# Reading a nanobody interface on CutA, edit by edit

The site considered here, on the divalent-cation tolerance protein CutA from Campylobacterota, mixes aromatic rings with acidic side chains across strands and loops. A binder has to cover the greasy surfaces while finding partners for the charges and backbone groups it shields from water.

Target sequence: MNKTDYCIVTTTVDTEKSAKEIARTLLEARLAACIQIFPIESLYHWEGAVAESREFLLQMKTRSGHFPAIQEQIEQLHSYDIPEIIMTPLLDANEAYLAWIDEETL

Starting nanobody: QVQLQESGGGLVEAGGSLRLSCLGSGLISSLDAVGWFRQAPGKEREFVASINWNGGSTNYADSVKGRFTISRDNAKNTVYLQMSSLKPEDTAVYYCAGGKIRKKDVWGQGTQVTVSS

Modelled complex:
Amino acid sequence: MNKTDYCIVTTTVDTEKSAKEIARTLLEARLAACIQIFPIESLYHWEGAVAESREFLLQMKTRSGHFPAIQEQIEQLHSYDIPEIIMTPLLDANEAYLAWIDEETL
Amino acid sequence: QVQLQESGGGLVEAGGSLRLSCLGSGLISSLDAVGWFRQAPGKEREFVASINWNGGSTNYADSVKGRFTISRDNAKNTVYLQMSSLKPEDTAVYYCAGGKIRKKDVWGQGTQVTVSS
């Protein structure tokens, strides 16, 4: 297996409902094997101050080749004007887990 | 989308006080932060004060610290700017604005504050 053929795709949304909608859509399309959802706090610059947002982070375990399709689906579903959609390739992982990703995705 | 409307501006003598209100047409609590900005004629718009909706932490421009207080009232869907010890330099149109991460800011129409000497 080439380990860089696998990745984590991340996005963030403002509600748990939206997070689950995105996750269910991607899983039903077999674009990810597993999607973990984390409540997070995001701090960012806003107009000369630091603002704080409560968000949900989605981590999608998938193959790197699925990123364009995943991006398209998230952009259609996402409520943000500028959604965060980032792919992080895996450097290494246990072989059984990678095989499971292959079984559960297109 | 939330819309914001300012009120409470007017003419006041130097040393006086004024309270500005920013009313939301949708839940202001859906924003991350709400703030006040001001623009004097011929000047760029500048930050005055902000409040983070969750946790309620506040930020102030150095020029207004100790004189202005930002606060919120969730039940009234309103953010306030209490202005005290007003100076002629505080004369400006005051705008309320709100931000949400990776969304366009929402701006009110502005309310005029004029401080006479």

Every structure and every effect on binding described here was predicted computationally, not measured. Numbering runs sequentially along each chain rather than following an antibody scheme. All edits were to the nanobody, and each variant was compared with the parent, the best design up to that point.

## 1. G35L and D105Q

This pair was strongly disfavored by the calculation. In the parent, Gly35 in CDR1 grazed the target's Trp46, while Asp105 in CDR3 hydrogen-bonded to that ring and lay near the like-charged Glu47. The variant had no reliable pose. Leucine may have crowded the tryptophan, but the edits were not separated.

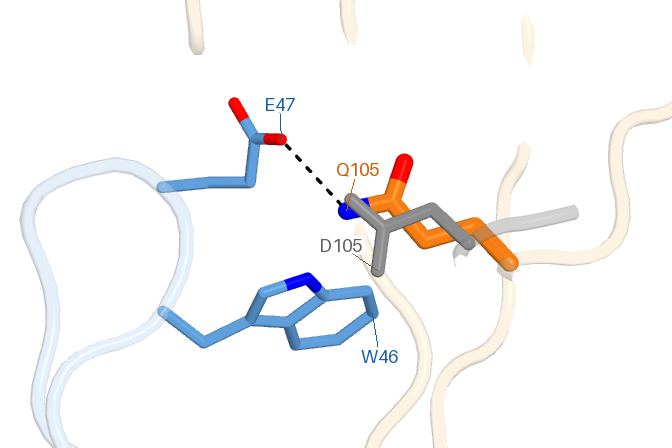
D105Q near Trp46 and Glu47, with the old side chain gray, the new one orange and target residues blue. In every panel, a dashed line is a polar contact in that particular model; only those that persist from model to model count as bonds in the text.

## 2. S57R and R102I

The calculation strongly disfavored these edits. Ser57 in CDR2 had only brushed the target's Glu52. Arg102 in CDR3 had formed salt bridges with CutA's Glu55 and Glu84, hydrogen-bonded to Thr12 and packed against Tyr80 and Ile82. Isoleucine cannot supply those polar side-chain interactions, though no dependable pose emerged to show what changed.

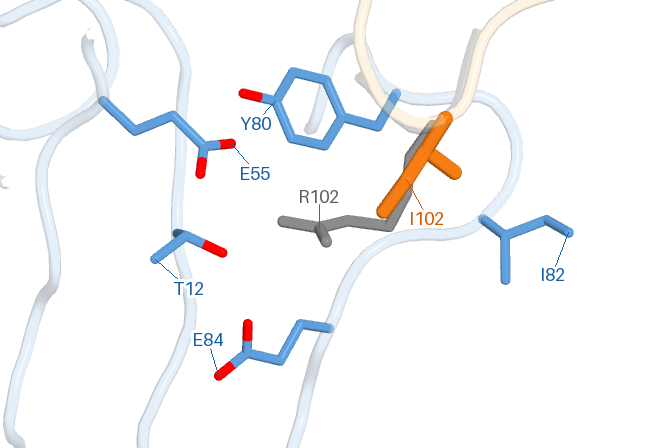
R102I with target residues Thr12, Glu55, Tyr80, Ile82 and Glu84.

## 3. R102Q and D105E

These edits were neither favored nor disfavored, and the parent stayed. Gln102 gave up the salt bridges but kept its packing on the target's Tyr80 and its hydrogen bonds to the backbone of Asp81 and Ile82. Glu105 still bonded to Trp46, and the binder's Lys100 gained a salt bridge to Asp14. Arginine's charge therefore seemed dispensable, at least with these compensations.

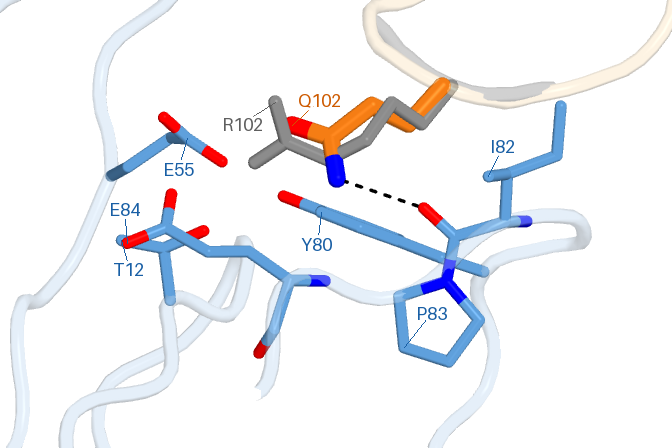
R102Q with target residues including Glu55, Tyr80, Ile82 and Glu84.

## 4. D32R, S57N and D105R

This variant was heavily disfavored. Asp32 in CDR1 had hydrogen-bonded to the target's Tyr44 and Ser53, a role that a long, positive hydrogen-bond donor would struggle to fill. With no credible pose, that remained a suspicion, and the edits beside the target's Glu52 and Trp46 could also have contributed.

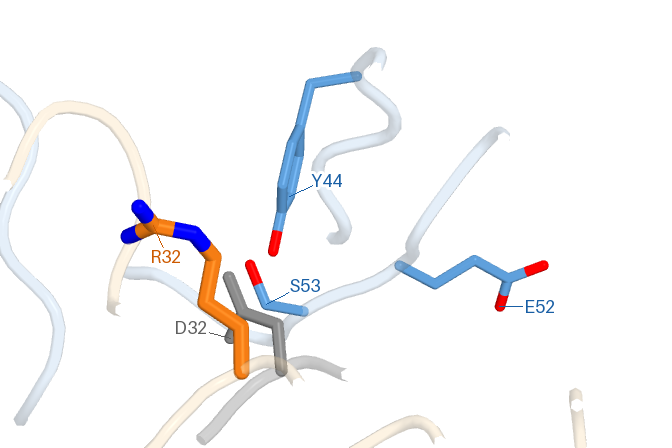
D32R with target residues Tyr44, Glu52 and Ser53.

## 5. N52Y, I101Y and R102F

The three aromatic replacements were disfavored. In CDR2, Tyr52 traded hydrogen bonds to the backbone of the target's Val50 and Glu52 for one to that of Trp46. In CDR3, Tyr101 reached CutA's Ser42 but lost Tyr80, and Phe102 lost the salt bridges and the hydrogen bonds to Ile82. The added ring surface apparently did not repay these losses.

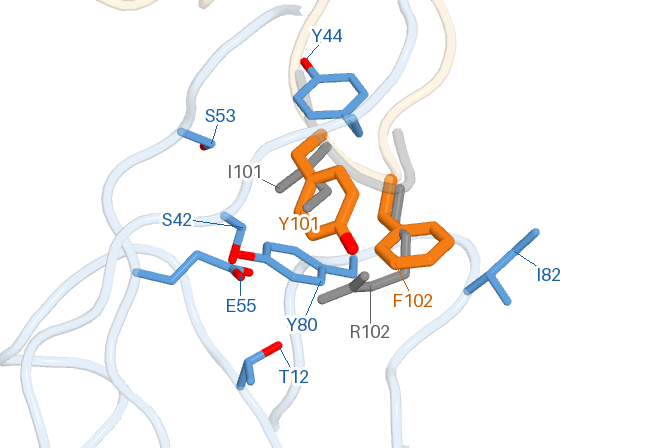
R102F and I101Y with target residues including Ser42, Tyr44, Glu55, Tyr80 and Ile82.

## 6. N59F and K100R

The calculation favored this pair, which became the parent. In CDR2, Asn59 had touched only the target's Ala49, whereas Phe59 covered Val50 as well, a sensible match of ring to nonpolar patch. Arg100 in CDR3 left the target's Asp14, which instead formed a salt bridge with the binder's Lys103. Either change could explain the gain.

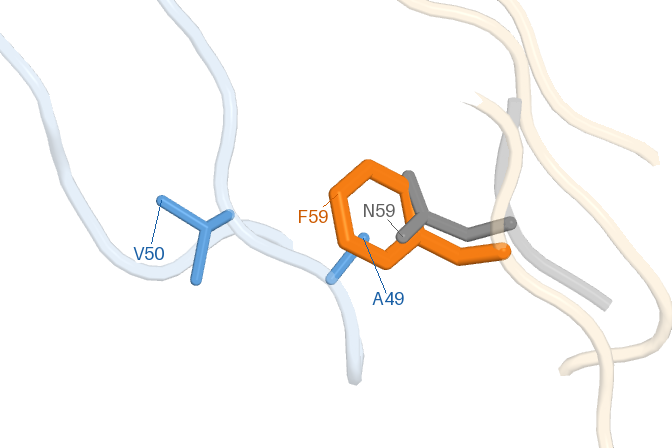
N59F with target residues Ala49 and Val50.

## 7. S50K, R100K and I101L

Together these were strongly disfavored. Lys50 in CDR2 gained hydrogen bonds to the backbone of the target's Trp46 and Ala49, and Lys100 returned to Asp14. However, Leu101 lost isoleucine's packing on CutA's Glu55 and Tyr80, and the binder's Phe59 slipped off Val50. The new polar contacts may have come at the expense of a close fit.

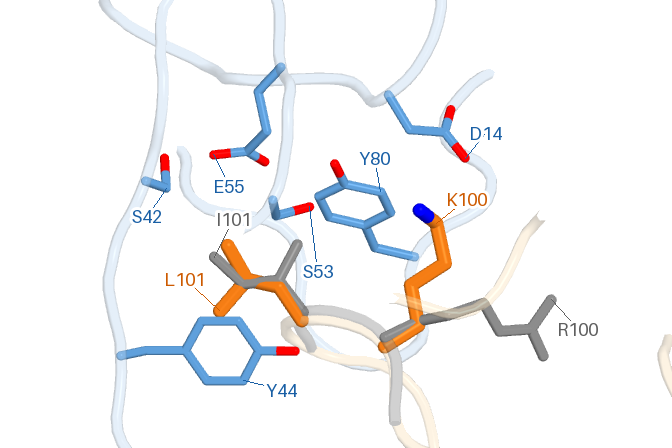
I101L and R100K with target residues including Asp14, Tyr44, Glu55 and Tyr80.

## 8. G99I, R100M and R102H

The calculation strongly disfavored this CDR3 combination. Ile99 packed against the target's Tyr44 and Trp46, which glycine had merely skimmed, and Met100 made as little contact as arginine had. His102 kept its backbone pairing but lost the bonds to CutA's Thr12, Glu55 and Glu84. The salt bridge from the binder's Lys103 to Asp14 also went, suggesting a disturbed loop.

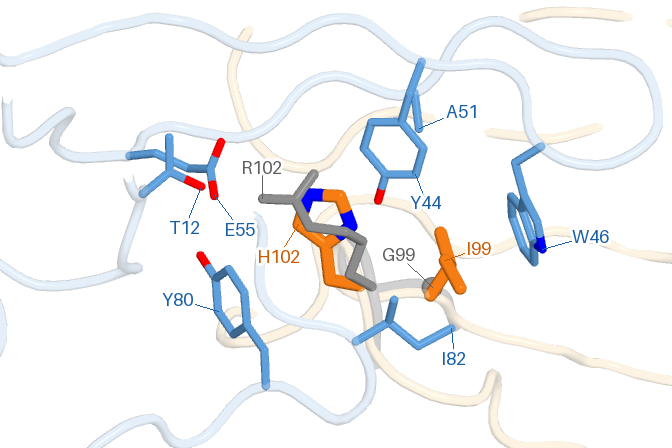
R102H and G99I with target residues including Tyr44, Trp46, Glu55 and Tyr80.

## 9. N52Y, G98L and R102H

This set was sharply disfavored and gave no trustworthy pose. It replaced the asparagine bonded to the backbone of the target's Val50, the arginine paired with Glu55 and Glu84, and a CDR3 glycine next to Trp46. Added bulk may have been the problem, but no single edit could be blamed.

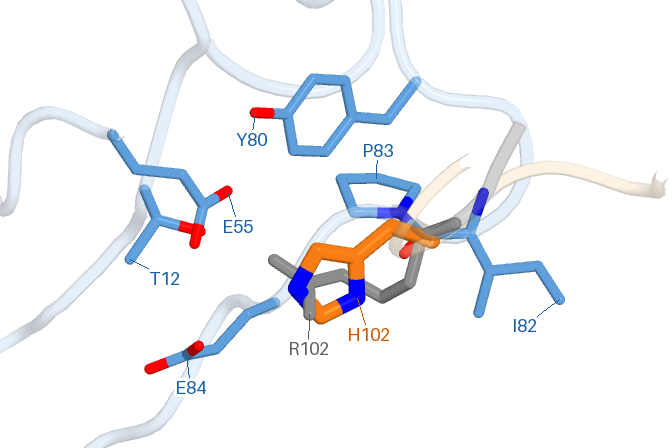
R102H with target residues including Thr12, Glu55, Tyr80 and Glu84.

## 10. R100M, K103R and D105S

These CDR3 edits were favored, and all were carried forward. Arg103 kept the salt bridge to the target's Asp14 and extended its packing from Tyr80 to Asp81. Ser105 preserved the hydrogen bond to Trp46 without placing a negative charge beside CutA's Glu47. Met100 hardly touched the target, while the framework's Phe47 gained contact with Ala49. Better packing and less repulsion plausibly shared the credit.

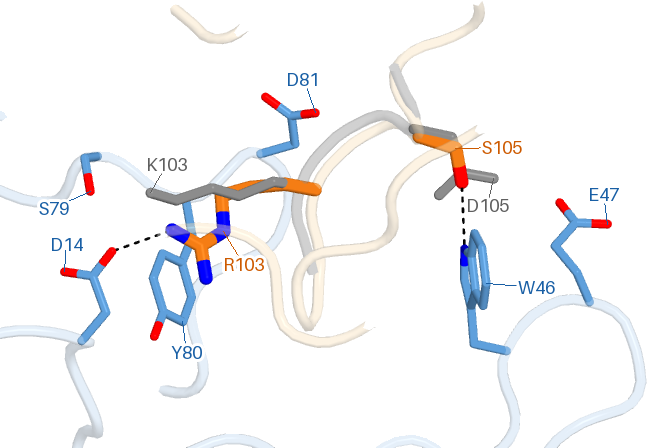
K103R and D105S with target residues including Asp14, Trp46, Glu47, Tyr80 and Asp81.

## 11. A33Y, G99I and R102I

The variant was strongly disfavored, and its pose was unresolved. Ala33 in CDR1 had rested on the target's Trp46, with Gly99 close by. Enlarging both may have left the ring too little room, while Ile102 removed the charge that had paired with CutA's Glu55 and Glu84.

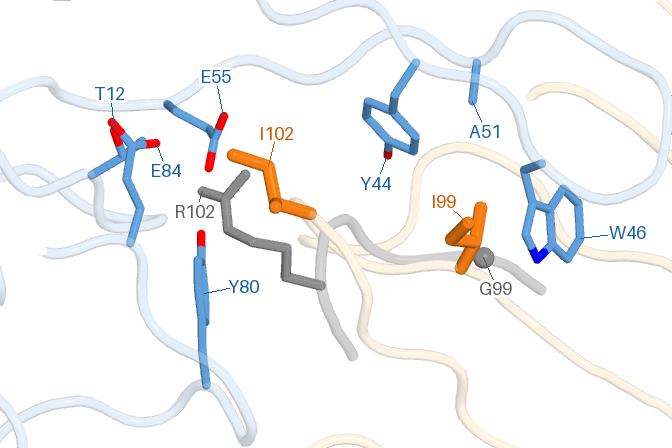
R102I and G99I with target residues including Tyr44, Trp46, Glu55 and Glu84.

## 12. V34I and N54D

The calculation was essentially indifferent to this pair, so the parent was retained. Ile34 in CDR1, like valine, scarcely met the target's Trp46. Asp54 in CDR2 lost asparagine's packing on CutA's Arg54 and sat near the like-charged Glu52. The binder's Ser29 and Trp53 picked up contacts with Arg54, perhaps offsetting that cost.

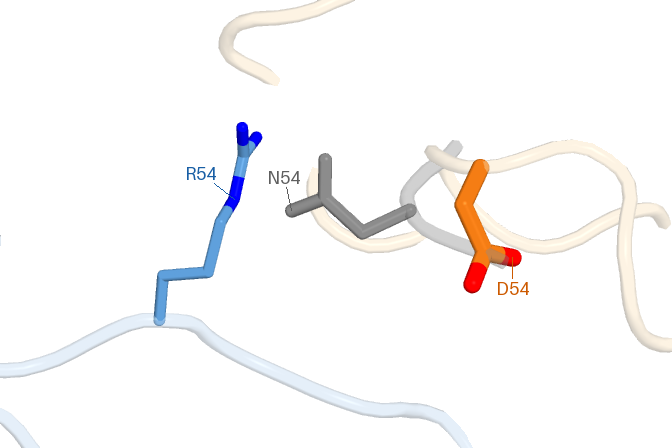
N54D with the target's Arg54.

## 13. S57G and R102G

The two glycines were strongly disfavored. Position 57 lost only a marginal contact with the target's Glu52. Gly102 still paired with the backbone of Asp81 and Ile82 but lost every side-chain interaction, including the Tyr80 packing that glutamine had preserved. Backbone pairing alone appeared insufficient, although both glycines could also have loosened their loops.

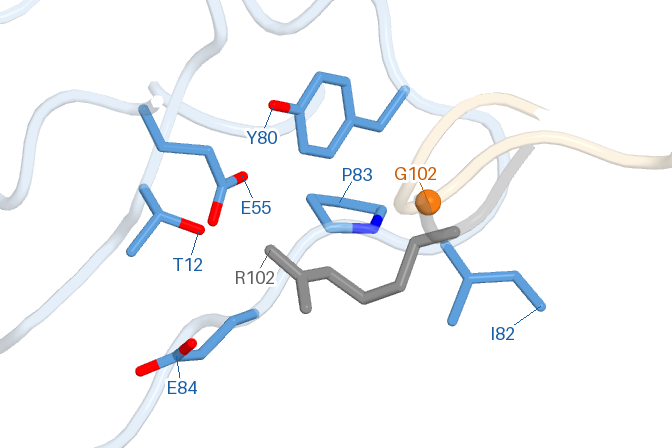
R102G with target residues including Thr12, Glu55, Tyr80, Ile82 and Glu84.

## 14. V34Y and N54G

This pair was disfavored. Tyr34 made no more contact with the target's Trp46 than valine had, and Gly54 lost the packing on CutA's Arg54. Unlike in variant 12, no other residue stepped in, which may explain the difference, though the tyrosine could also have strained the nanobody itself.

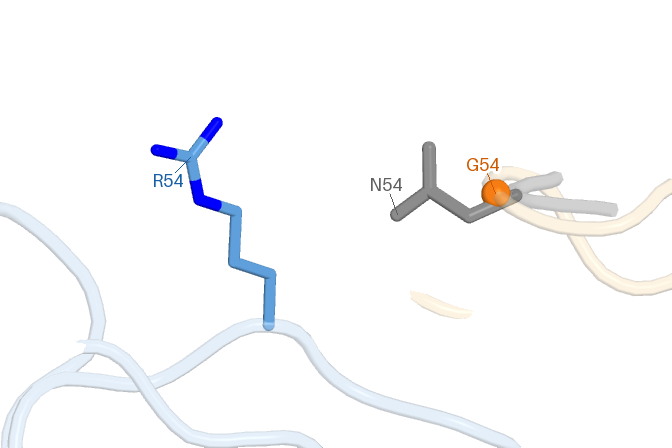
N54G with the target's Arg54.

## 15. A33T, F59G and R103L

The calculation heavily disfavored these edits and found no convincing pose. They put a branched side chain against the target's Trp46, removed the ring covering Ala49 and Val50, and took away the charge paired with Asp14. Several parts of the interface were probably weakened at once.

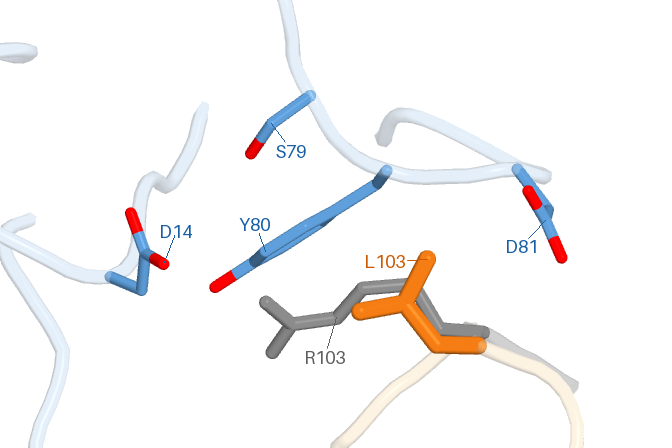
R103L with target residues Asp14, Ser79, Tyr80 and Asp81.

## 16. F59A and S105A

The two alanines were disfavored. Ala59 barely reached the target's Ala49 and lost Val50, while Ala105 had no hydroxyl to bond to Trp46. A regained hydrogen bond from the binder's Asn52 to the backbone of CutA's Glu52 evidently did not compensate. The result suggested that the ring, the hydroxyl or both were useful.

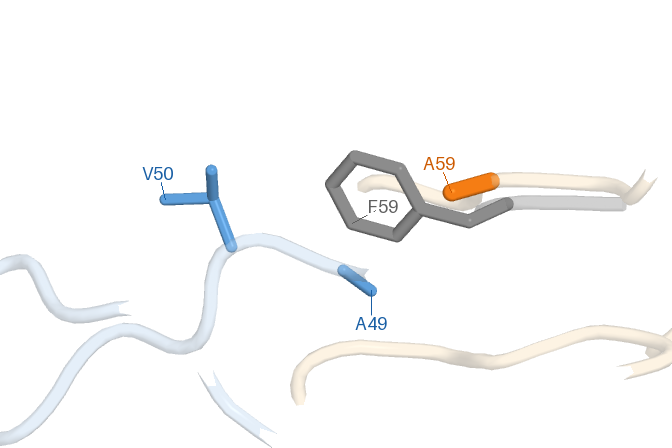
F59A with target residues Ala49 and Val50.

## 17. D32H, F59V and G98M

This combination was strongly disfavored. His32 abandoned aspartate's hydrogen bonds to the target's Tyr44 and Ser53 and touched Asp14 instead. Val59 made no stable contact, and Met98 added nothing against Trp46. The binder's Ala33 also moved from Trp46 to Ala51, suggesting that CDR1 had shifted out of place.

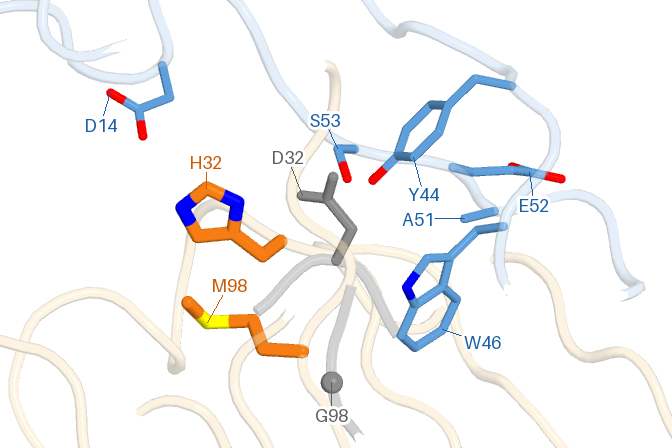
D32H and G98M with target residues including Asp14, Tyr44, Trp46 and Ser53.

## 18. G99I, M100W and I101K

The calculation strongly disfavored these neighboring edits. Ile99 packed on the target's Trp46, but Trp100 found almost nothing to touch. Lys101 kept its backbone hydrogen bond to CutA's Tyr44 while losing Ser53, Glu55 and Tyr80. The binder's Arg102 also lost its backbone pairing with Ile82, so the loop seemed less well seated.

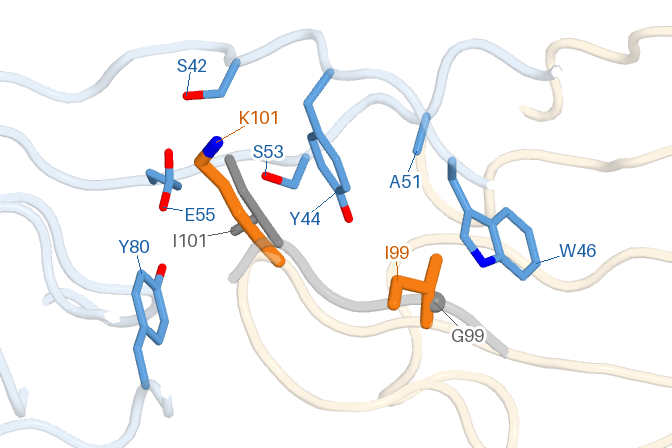
I101K and G99I with target residues including Ser42, Tyr44, Trp46, Glu55 and Tyr80.

## The final design and what CutA asks of a binder

Variant 10 was the best overall, differing from the start by N59F, K100M, K103R and D105S. The calculation strongly favored it over the starting nanobody, although the predicted interface was only moderately confident.

Final nanobody: QVQLQESGGGLVEAGGSLRLSCLGSGLISSLDAVGWFRQAPGKEREFVASINWNGGSTFYADSVKGRFTISRDNAKNTVYLQMSSLKPEDTAVYYCAGGMIRRKSVWGQGTQVTVSS

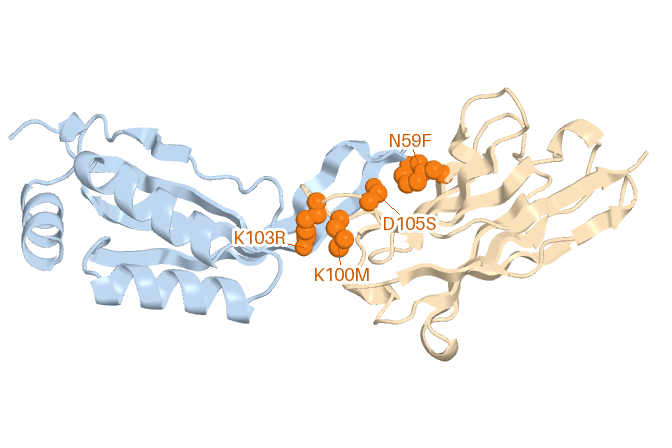
The final complex, with the target pale blue, the binder pale orange and side chains that differ from the start as orange spheres.

Because edits came in groups, the preferences at individual positions are inferences. The predictions favor a CDR3 with isoleucine at 101, fitted between the target's Tyr44 and Tyr80, followed by a long polar residue at 102 that packs on Tyr80 and bonds to the Asp81–Ile82 backbone. Arginine there also reaches Glu55 and Glu84, though glutamine was tolerated in one pairing. They favor a positive side chain at 103 for CutA's Asp14 and a small, neutral hydrogen-bonding one at 105 for Trp46. Position 100 contributed little direct contact.

Outside CDR3, the predictions favor aspartate at 32 for the target's Tyr44 and Ser53, asparagine at 52 for the Val50 backbone, and an aromatic ring at 59 over Ala49 and Val50. They argue against enlarging the binder's Ala33, Gly35, Gly98 or Gly99 around Trp46, and against stripping the side chains from positions 59 and 102.